# Reshaping a minibinder's interface with YwnA

The target is YwnA, a putative helix-turn-helix transcriptional regulator, and the sequence used may cover only one domain. Its binding site spans a helix, the following strand and a loop. The binder is a 73-residue miniprotein.

Target sequence: MIDVRFPTALQMMLSLALAQAEGVERLSSAQLAEGIDSNPTFVRRLLAPLIQAGLVRSAMGRDGGVSLSADAATITLGEIYKAVMGDKKLWTGRSDIPHRCLVSSNVERFFGNLADEVDESVLRLLGMRTLADALLELRTIDAKRK

Starting binder: GKSLKEELKEFARENEEEFKEIAKKYPESQDFFKAMEEFAEKNLDDPELLDRAYALFFNFWEYGGEFDFDEDF

Here is the predicted structure of the unmutated complex.
């Protein structure tokens, strides 16, 4: 099963950053869902942890909606990733491996260390870019598509 | 037994006054959603119910401090 939580959350955050740049105060969950071709239920599932992390704020009531809680230049892609992915690892190791030889006795710890390095590298990479940087990259990509 | 949606509706109805008190205490969304998550964790043992609890938070929040279960969540 493909996990699209991070790319969907990133697209949602980019939509909010663009709205902010264009002077649109808030977007509803339905507007976000329509704009990214997703459903409101999945959008709300992602909005909850983004709100809890302080990346998005929501105004109460039917006339409410969501907006970024801070300047897009202060929000890192790593913060978005952690908010929606939580403790999920890119890889899960095998457990309960019978210890029969050098490899089987040690491979669980070896892989765990390797997987931790990969997870840390991903967070470091994502932490180097802000949402504003991502929006600028998006605009650059768009300009080159001609 | 009951469906996950029906269990969540029962939880909401049984705790509506607490939802209202939390919303009064935490009028900003970040604090409200954090407090609601903590409340749900304390009062719901089923991980599948906890995974769906955000639907209650949004139903209550988007309807201005009341539940409206006429729409799917």
């Amino acid at each position: 099963m493909i996990d699209v939580r991070f790319p969907t959350a990133l697209q949602m955050m980019l939509s909010l950053a663009l709205a902010q740049a264009e002077g649109v105060e808030r977007l509803s969950s339905a507007q976000l869902a329509e704009g990214i071709d997703s459903n409101p239920t999945f959008v709300r599932r992602l909005l909850a942890p983004l709100i809890q992390a302080g990346l998005v704020r929501s105004a109460m009531g039917r006339d409410g909606g969501v907006s970024l809680s801070a300047d897009a230049a202060t929000i890192t892609l790593g913060e978005i990733y952690k908010a929606v992915m939580g403790d999920k690892k890119l890889w899960t190791g095998r457990s309960d491996i019978p210890h029969r030889c050098l490899v089987s006795s040690n491979v669980e710890r070896f892989f765990g260390n390797l997987a931790d390095e990969v997870d840390e590298s991903v967070l470091r990479l994502l932490g180097m870019r802000t949402l504003a940087d991502a929006l600028l990259e998006l605009r650059t990509i768009d300009a080159k598509r001609k | 037994g009951k469906s996950l949606k029906e269990e969540l509706k029962e939880f909401a109805r049984e705790n509506e006054e607490e939802f209202k008190e939390i919303a009064k205490k935490y009028p900003e969304s970040q604090d409200f959603f954090k407090a609601m998550e903590e409340f749900a964790e304390k009062n719901l043992d089923d991980p599948e119910l906890l995974d769906r609890a955000y639907a209650l938070f949004f139903n209550f929040w988007e309807y201005g401090g009341e539940f409206d279960f006429d729409e799917d969540f």

All structures and binding effects here are model predictions, so experiments might show something different.

At the start, the binder's Phe33 and Phe58, on its second and third helices, cover target Ala48 and Ile51. Its Trp61 and Glu62 lie along the target's strand and loop, from Ser58 to Arg62. Each variant makes replacements in the binder and is compared with the best design so far.

## The face of the target helix

With Y54Q and F58Y, the score is essentially unchanged. Binder Tyr54 lies against target Arg44 and Arg45, whereas glutamine reaches Arg45, Ala48 and Pro49 and hydrogen-bonds to Gln52. Binder Tyr58 keeps most of phenylalanine's contacts, trading target Ala48 for Ser29 and Val66. The new contacts bring no net benefit, and the starting design stays.

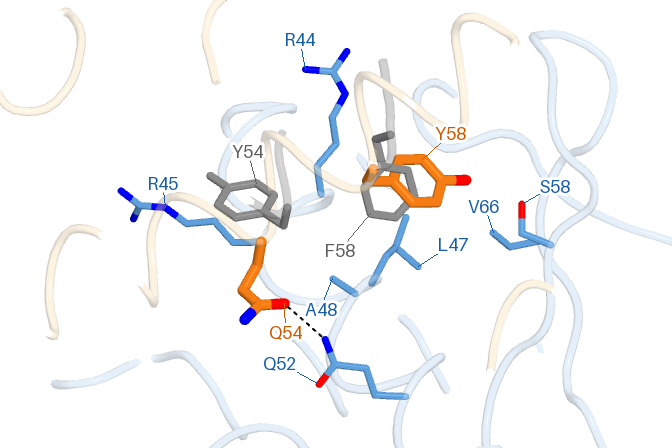
F58Y and Y54Q near target Arg44, Ala48 and Gln52, with old side chains gray, new ones orange and target residues blue. The close-ups each come from a single predicted structure, whose polar contacts are dashed; the text counts only contacts that most of the models share.

Combining Q30L, F33L, K34N and F58R is predicted to diminish binding severely, and no reliable binding arrangement emerges. Leucine cannot reproduce binder Gln30's hydrogen bond to the backbone of target Gln52. Arginine also brings a charge to where binder Phe58 meets the target's greasy Leu47 and Ile51, beside the positive Arg44. Either could contribute.

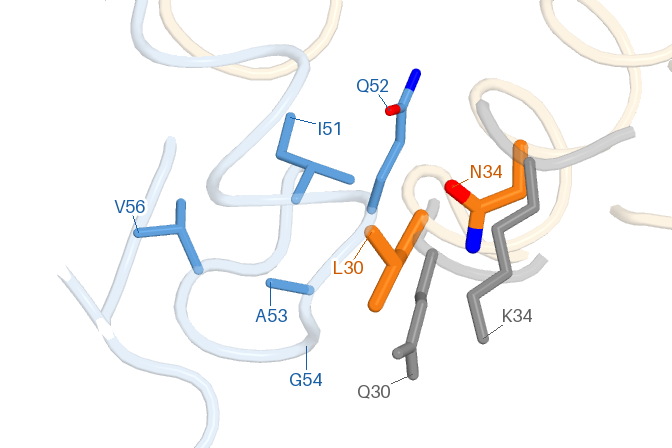
Q30L and K34N, overlaid on the earlier pose, beside target Ile51, Gln52 and Gly54.

The pair E37H and Y54Q outperforms the starting design in silico. Binder Glu37 only grazes target Gln52, but histidine rests against it, while binder Gln54 again offers it a hydrogen bond. Engaging this amide from both helices plausibly helps, though neither replacement is tested alone. Both are carried forward.

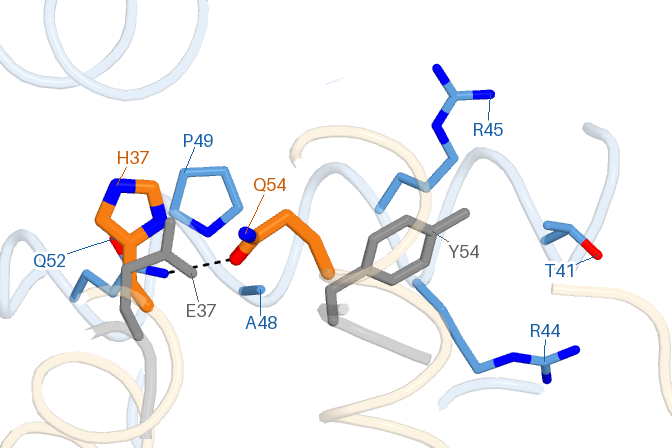
Y54Q and E37H with target Arg45, Ala48 and Gln52.

## Along the strand and loop

The modelled interface deteriorates sharply with D51Q, A55W, F58Y and W61M, leaving the binder's placement uncertain. Neutral glutamine cannot keep binder Asp51's salt bridge to target Arg45, and tryptophan may crowd the space where binder Ala55 meets target Arg44 and Arg45. Methionine also lacks the ring that binder Trp61 lays along the strand.

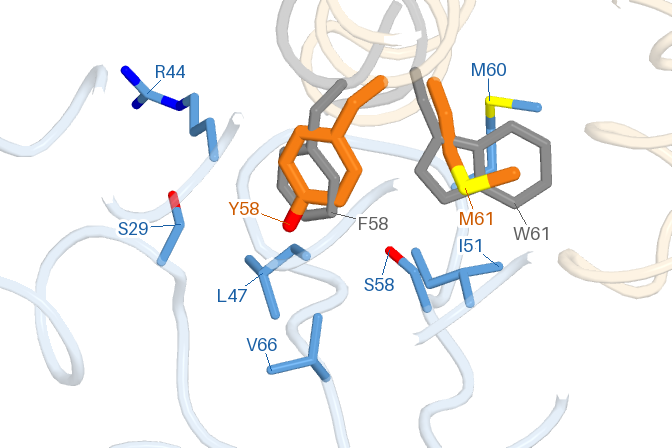
F58Y and W61M among target Leu47, Ile51, Ser58 and Met60.

A variant carrying K34N and W61Y is inferior by the score. Binder Asn34 preserves lysine's contact with target Gln52 and adds a hydrogen bond to its backbone. Binder Tyr61 still covers target Ser58, Ala59 and Met60, but loses tryptophan's hydrogen bonds to Ser58 and the Ala59 backbone. Those losses may outweigh the gain.

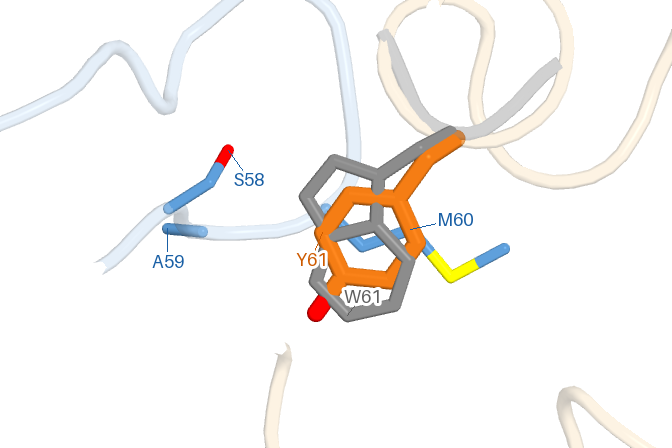
W61Y against target Ser58, Ala59 and Met60.

Together, Q54T and E62D underperform by a wide margin in silico. Threonine at binder position 54 barely reaches the target helix and gives up the hydrogen bond to Gln52. Binder Asp62 forms a salt bridge with target Arg44 but loses glutamate's hydrogen bond to target Ser29. Both side chains are shorter, suggesting that reach matters.

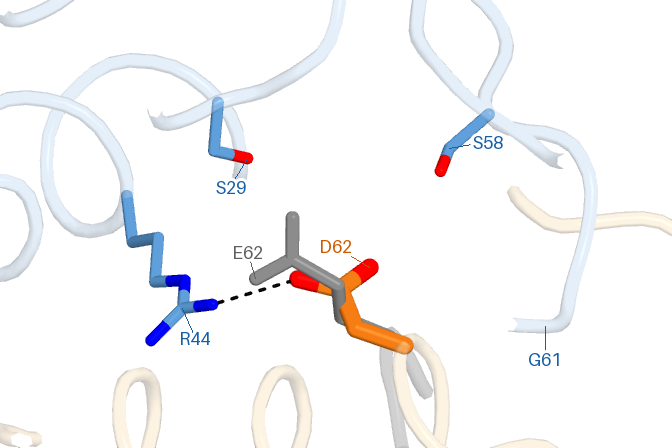
E62D near target Ser29, Arg44 and Gly61.

## The nonpolar patch and its rim

F58L with F73Q is predicted to diminish binding greatly. Binder Leu58 retains target Arg44, Leu47 and Ile51 but misses Ser29 and Val66. At the binder's tail, Gln73 loses phenylalanine's faint touch on target Thr41. Binder Gln54's hydrogen bond to target Gln52 also disappears, so the damage may be spread across the interface.

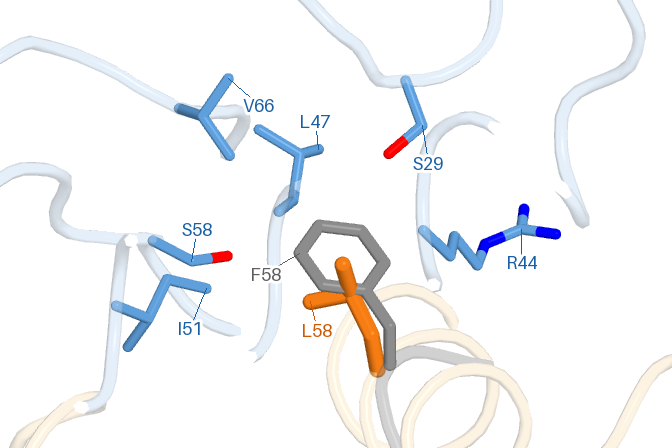
F58L surrounded by target Arg44, Leu47, Ile51 and Val66.

When F33M accompanies Q54W, the modelled interface deteriorates. Binder Met33 keeps target Ala48 and Ile51 and adds Gln52. Binder Trp54 spreads over the target helix as far as Pro49, but glutamine's hydrogen bond to target Gln52 is gone, as is binder His37's contact there. Broader coverage seems a poor substitute for those interactions.

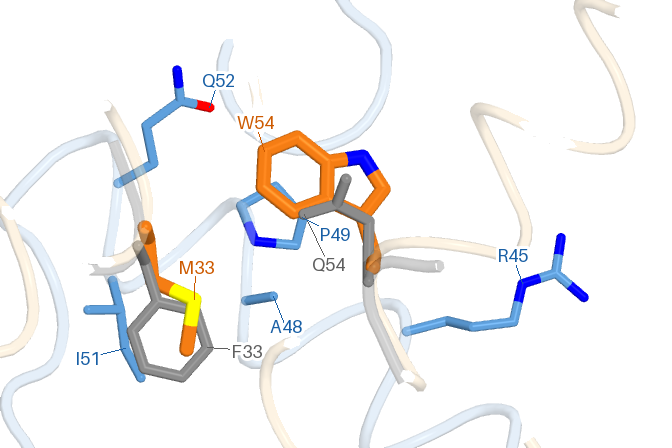
Q54W and F33M beside target Ala48, Pro49, Ile51 and Gln52.

The combination A23L, A55G, F58Y and N59L is superior by the score. Binder Leu23 settles against target Met60, which alanine hardly reaches, and binder Leu59 meets target Arg44, where asparagine has no lasting contact. Binder Gly55 largely withdraws from target Arg44 and Arg45, while binder Tyr58 still fills the nonpolar patch. The added hydrocarbon contact may explain the gain, despite the loss of binder Asp51's salt bridge. All four replacements are carried forward.

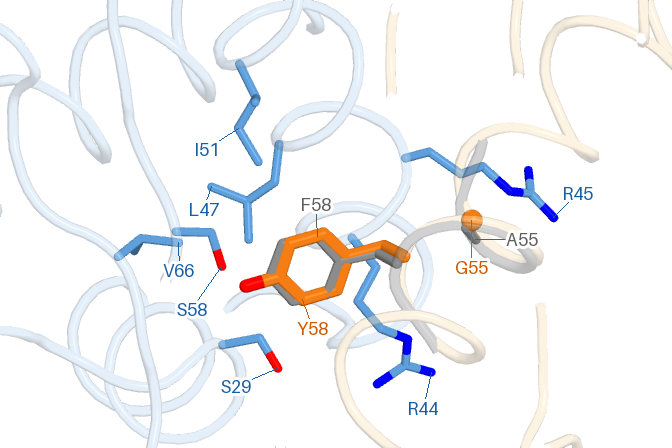
F58Y and A55G with target Arg44, Arg45, Leu47 and Ile51.

## Around the target's arginines

R13K and R52M leave predicted binding about level. Binder position 13 stays clear of the target either way. Binder Arg52 sits against target Arg45, positive beside positive, and methionine keeps the contact without the repulsion. Salt bridges form from binder Glu48 and Asp51, but the tail loses backbone hydrogen bonds. The variant is not kept.

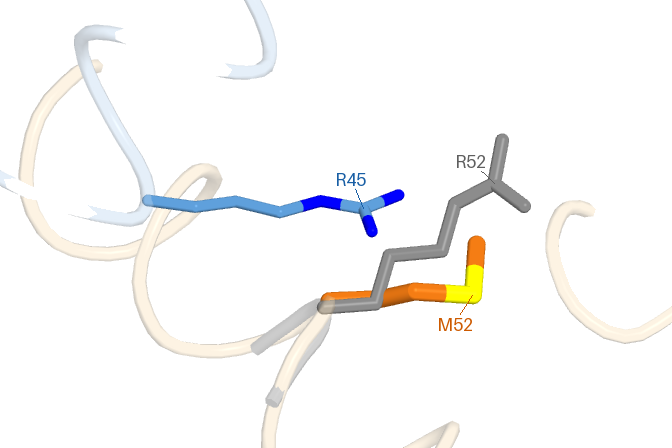
R52M next to target Arg45.

With L23A, S29A, R52M and Y63H, performance in silico holds steady. Binder Ala23 mostly releases target Met60, and binder Ala29 loses serine's hydrogen bond to the backbone of target Ser58. Binder His63 bonds to target Arg62 as tyrosine does. The return of binder Asp51's salt bridge alongside Met52 may offset the losses, and the best design so far stands.

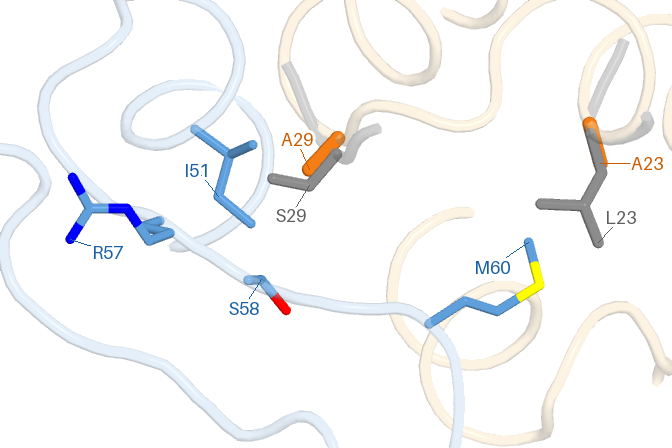
S29A and L23A near target Ser58 and Met60.

Pairing E17A with R52M also makes little difference to the score. Binder position 17 has no stable target contact before or after. Methionine again removes the like-charge pairing, and binder Asp51 gains salt bridges to target Arg5 and Arg45. The contacts do not explain why this brings no benefit, and neither replacement is retained.

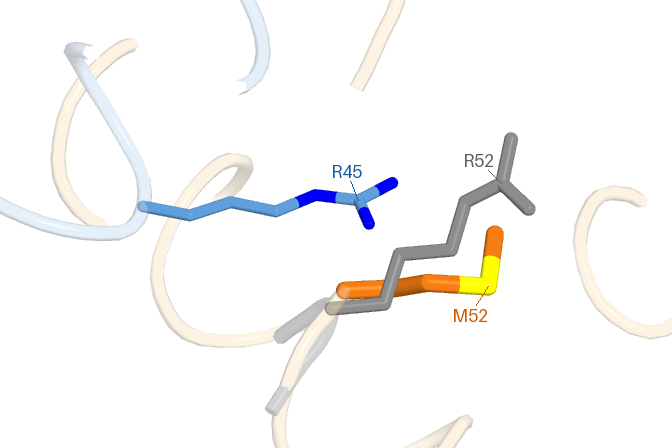
R52M alongside target Arg45.

## The polar contacts and the patch between them

The set Q30F, Q54K, E62L and Y63R underperforms drastically in silico, with no dependable docking position. Nonpolar side chains at binder positions 30 and 62 cannot maintain the hydrogen bonds to the target's Gln52 backbone and Ser29. The new lysine and arginine also add positive charge near target Arg45 and Arg62, which probably compounds the problem.

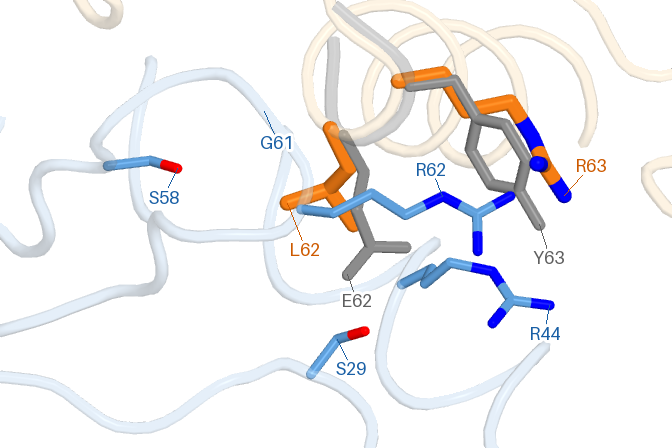
E62L and Y63R, overlaid on the earlier pose, near target Ser29, Arg44 and Arg62.

Under Y58M and E71M, the modelled interface is about as good as before. Binder Met58 keeps target Arg44, Leu47 and Ile51 but loses Val66, and binder Met71 drops glutamate's glancing contact with target Arg44. A ring therefore seems dispensable at position 58. Leucine touches the same residues in a much poorer variant, so these contacts cannot explain the difference. The best design so far is unchanged.

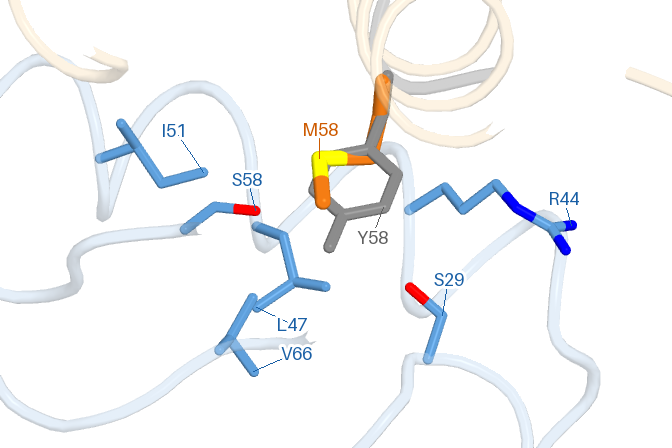
Y58M among target Arg44, Leu47, Ile51 and Val66.

Introducing Q30K, R52H, W61V and E62K is predicted to diminish binding heavily, and the complex has no trustworthy arrangement. Valine is too small to cover the strand as binder Trp61 does. Lysine reverses the charge of binder Glu62 near target Arg44 and Arg62. Both are plausible causes, though the replacements cannot be separated.

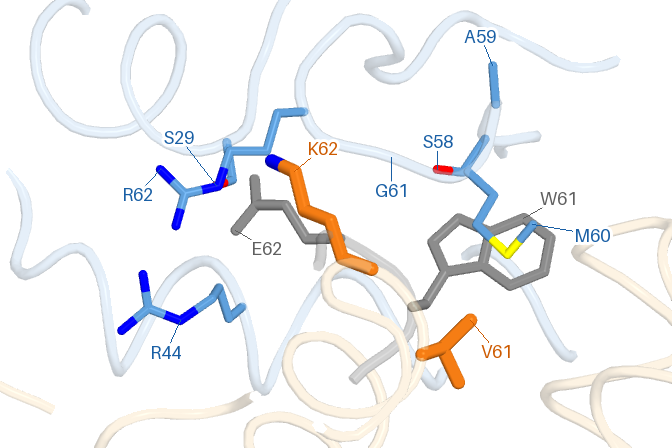
W61V and E62K, overlaid on the earlier pose, with target Ser29, Ser58, Met60 and Arg62.

The variant with K34E, R52Q, Q54W and E62D is far inferior by the score. The binder's Glu34 and Gln52 keep their predecessors' contacts with target Gln52 and Arg45, respectively. Binder Trp54 and Asp62, however, forfeit the hydrogen bonds to target Gln52 and Ser29. The same losses accompany earlier setbacks, which strengthens the suspicion that these bonds matter.

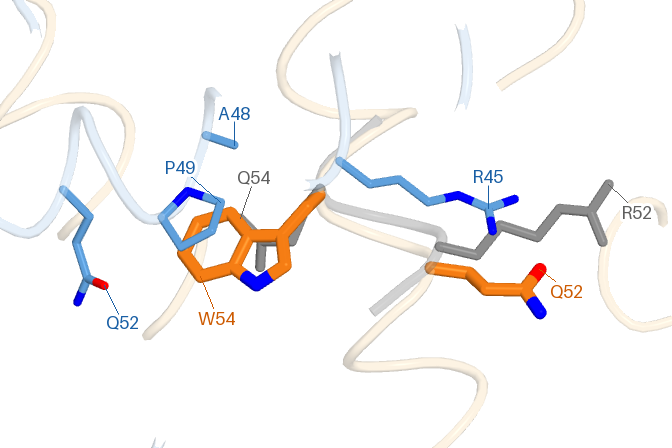
Q54W and R52Q beside target Arg45, Ala48, Pro49 and Gln52.

## The whole interface

The best design overall carries A23L, E37H, Y54Q, A55G, F58Y and N59L. It far outperforms the start in silico, and its interface is predicted with confidence.

Final binder: GKSLKEELKEFARENEEEFKEILKKYPESQDFFKAMHEFAEKNLDDPELLDRAQGLFYLFWEYGGEFDFDEDF

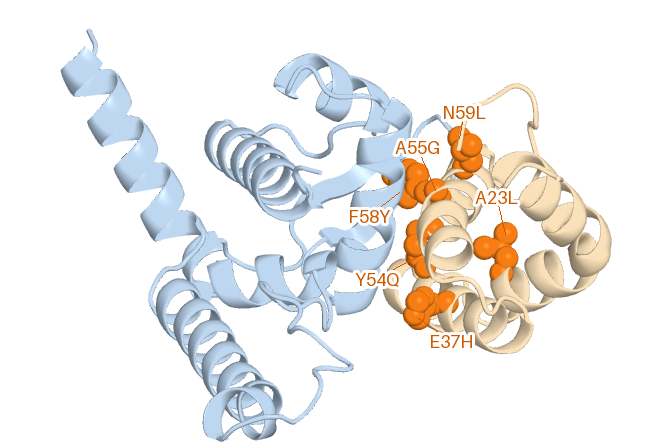
The final complex, with the target pale blue, the binder pale orange and side chains that differ from the start as orange spheres.

The predictions favor a large, uncharged side chain at binder position 58, over target Leu47 and Ile51. Phenylalanine, tyrosine and methionine all appear workable, with binder Phe33 alongside. Around target Gln52, they favor the binder's polar Gln30, His37 and Gln54. Along the strand and loop, they favor binder Trp61 for both coverage and hydrogen bonding, and binder Glu62 for its reach to target Ser29. Leucines at binder positions 23 and 59 may add useful contact with target Met60 and Arg44.

The predictions disfavor variants that shorten binder Glu62 or remove its negative charge, replace Trp61 or Gln30, or bring new positive charge toward the target's arginines. Because replacements always come in groups, these preferences remain inferences. Extra salt bridges to target Arg45 offer no clear predicted gain, so preserving the hydrogen bonds around the nonpolar patch looks like the better priority.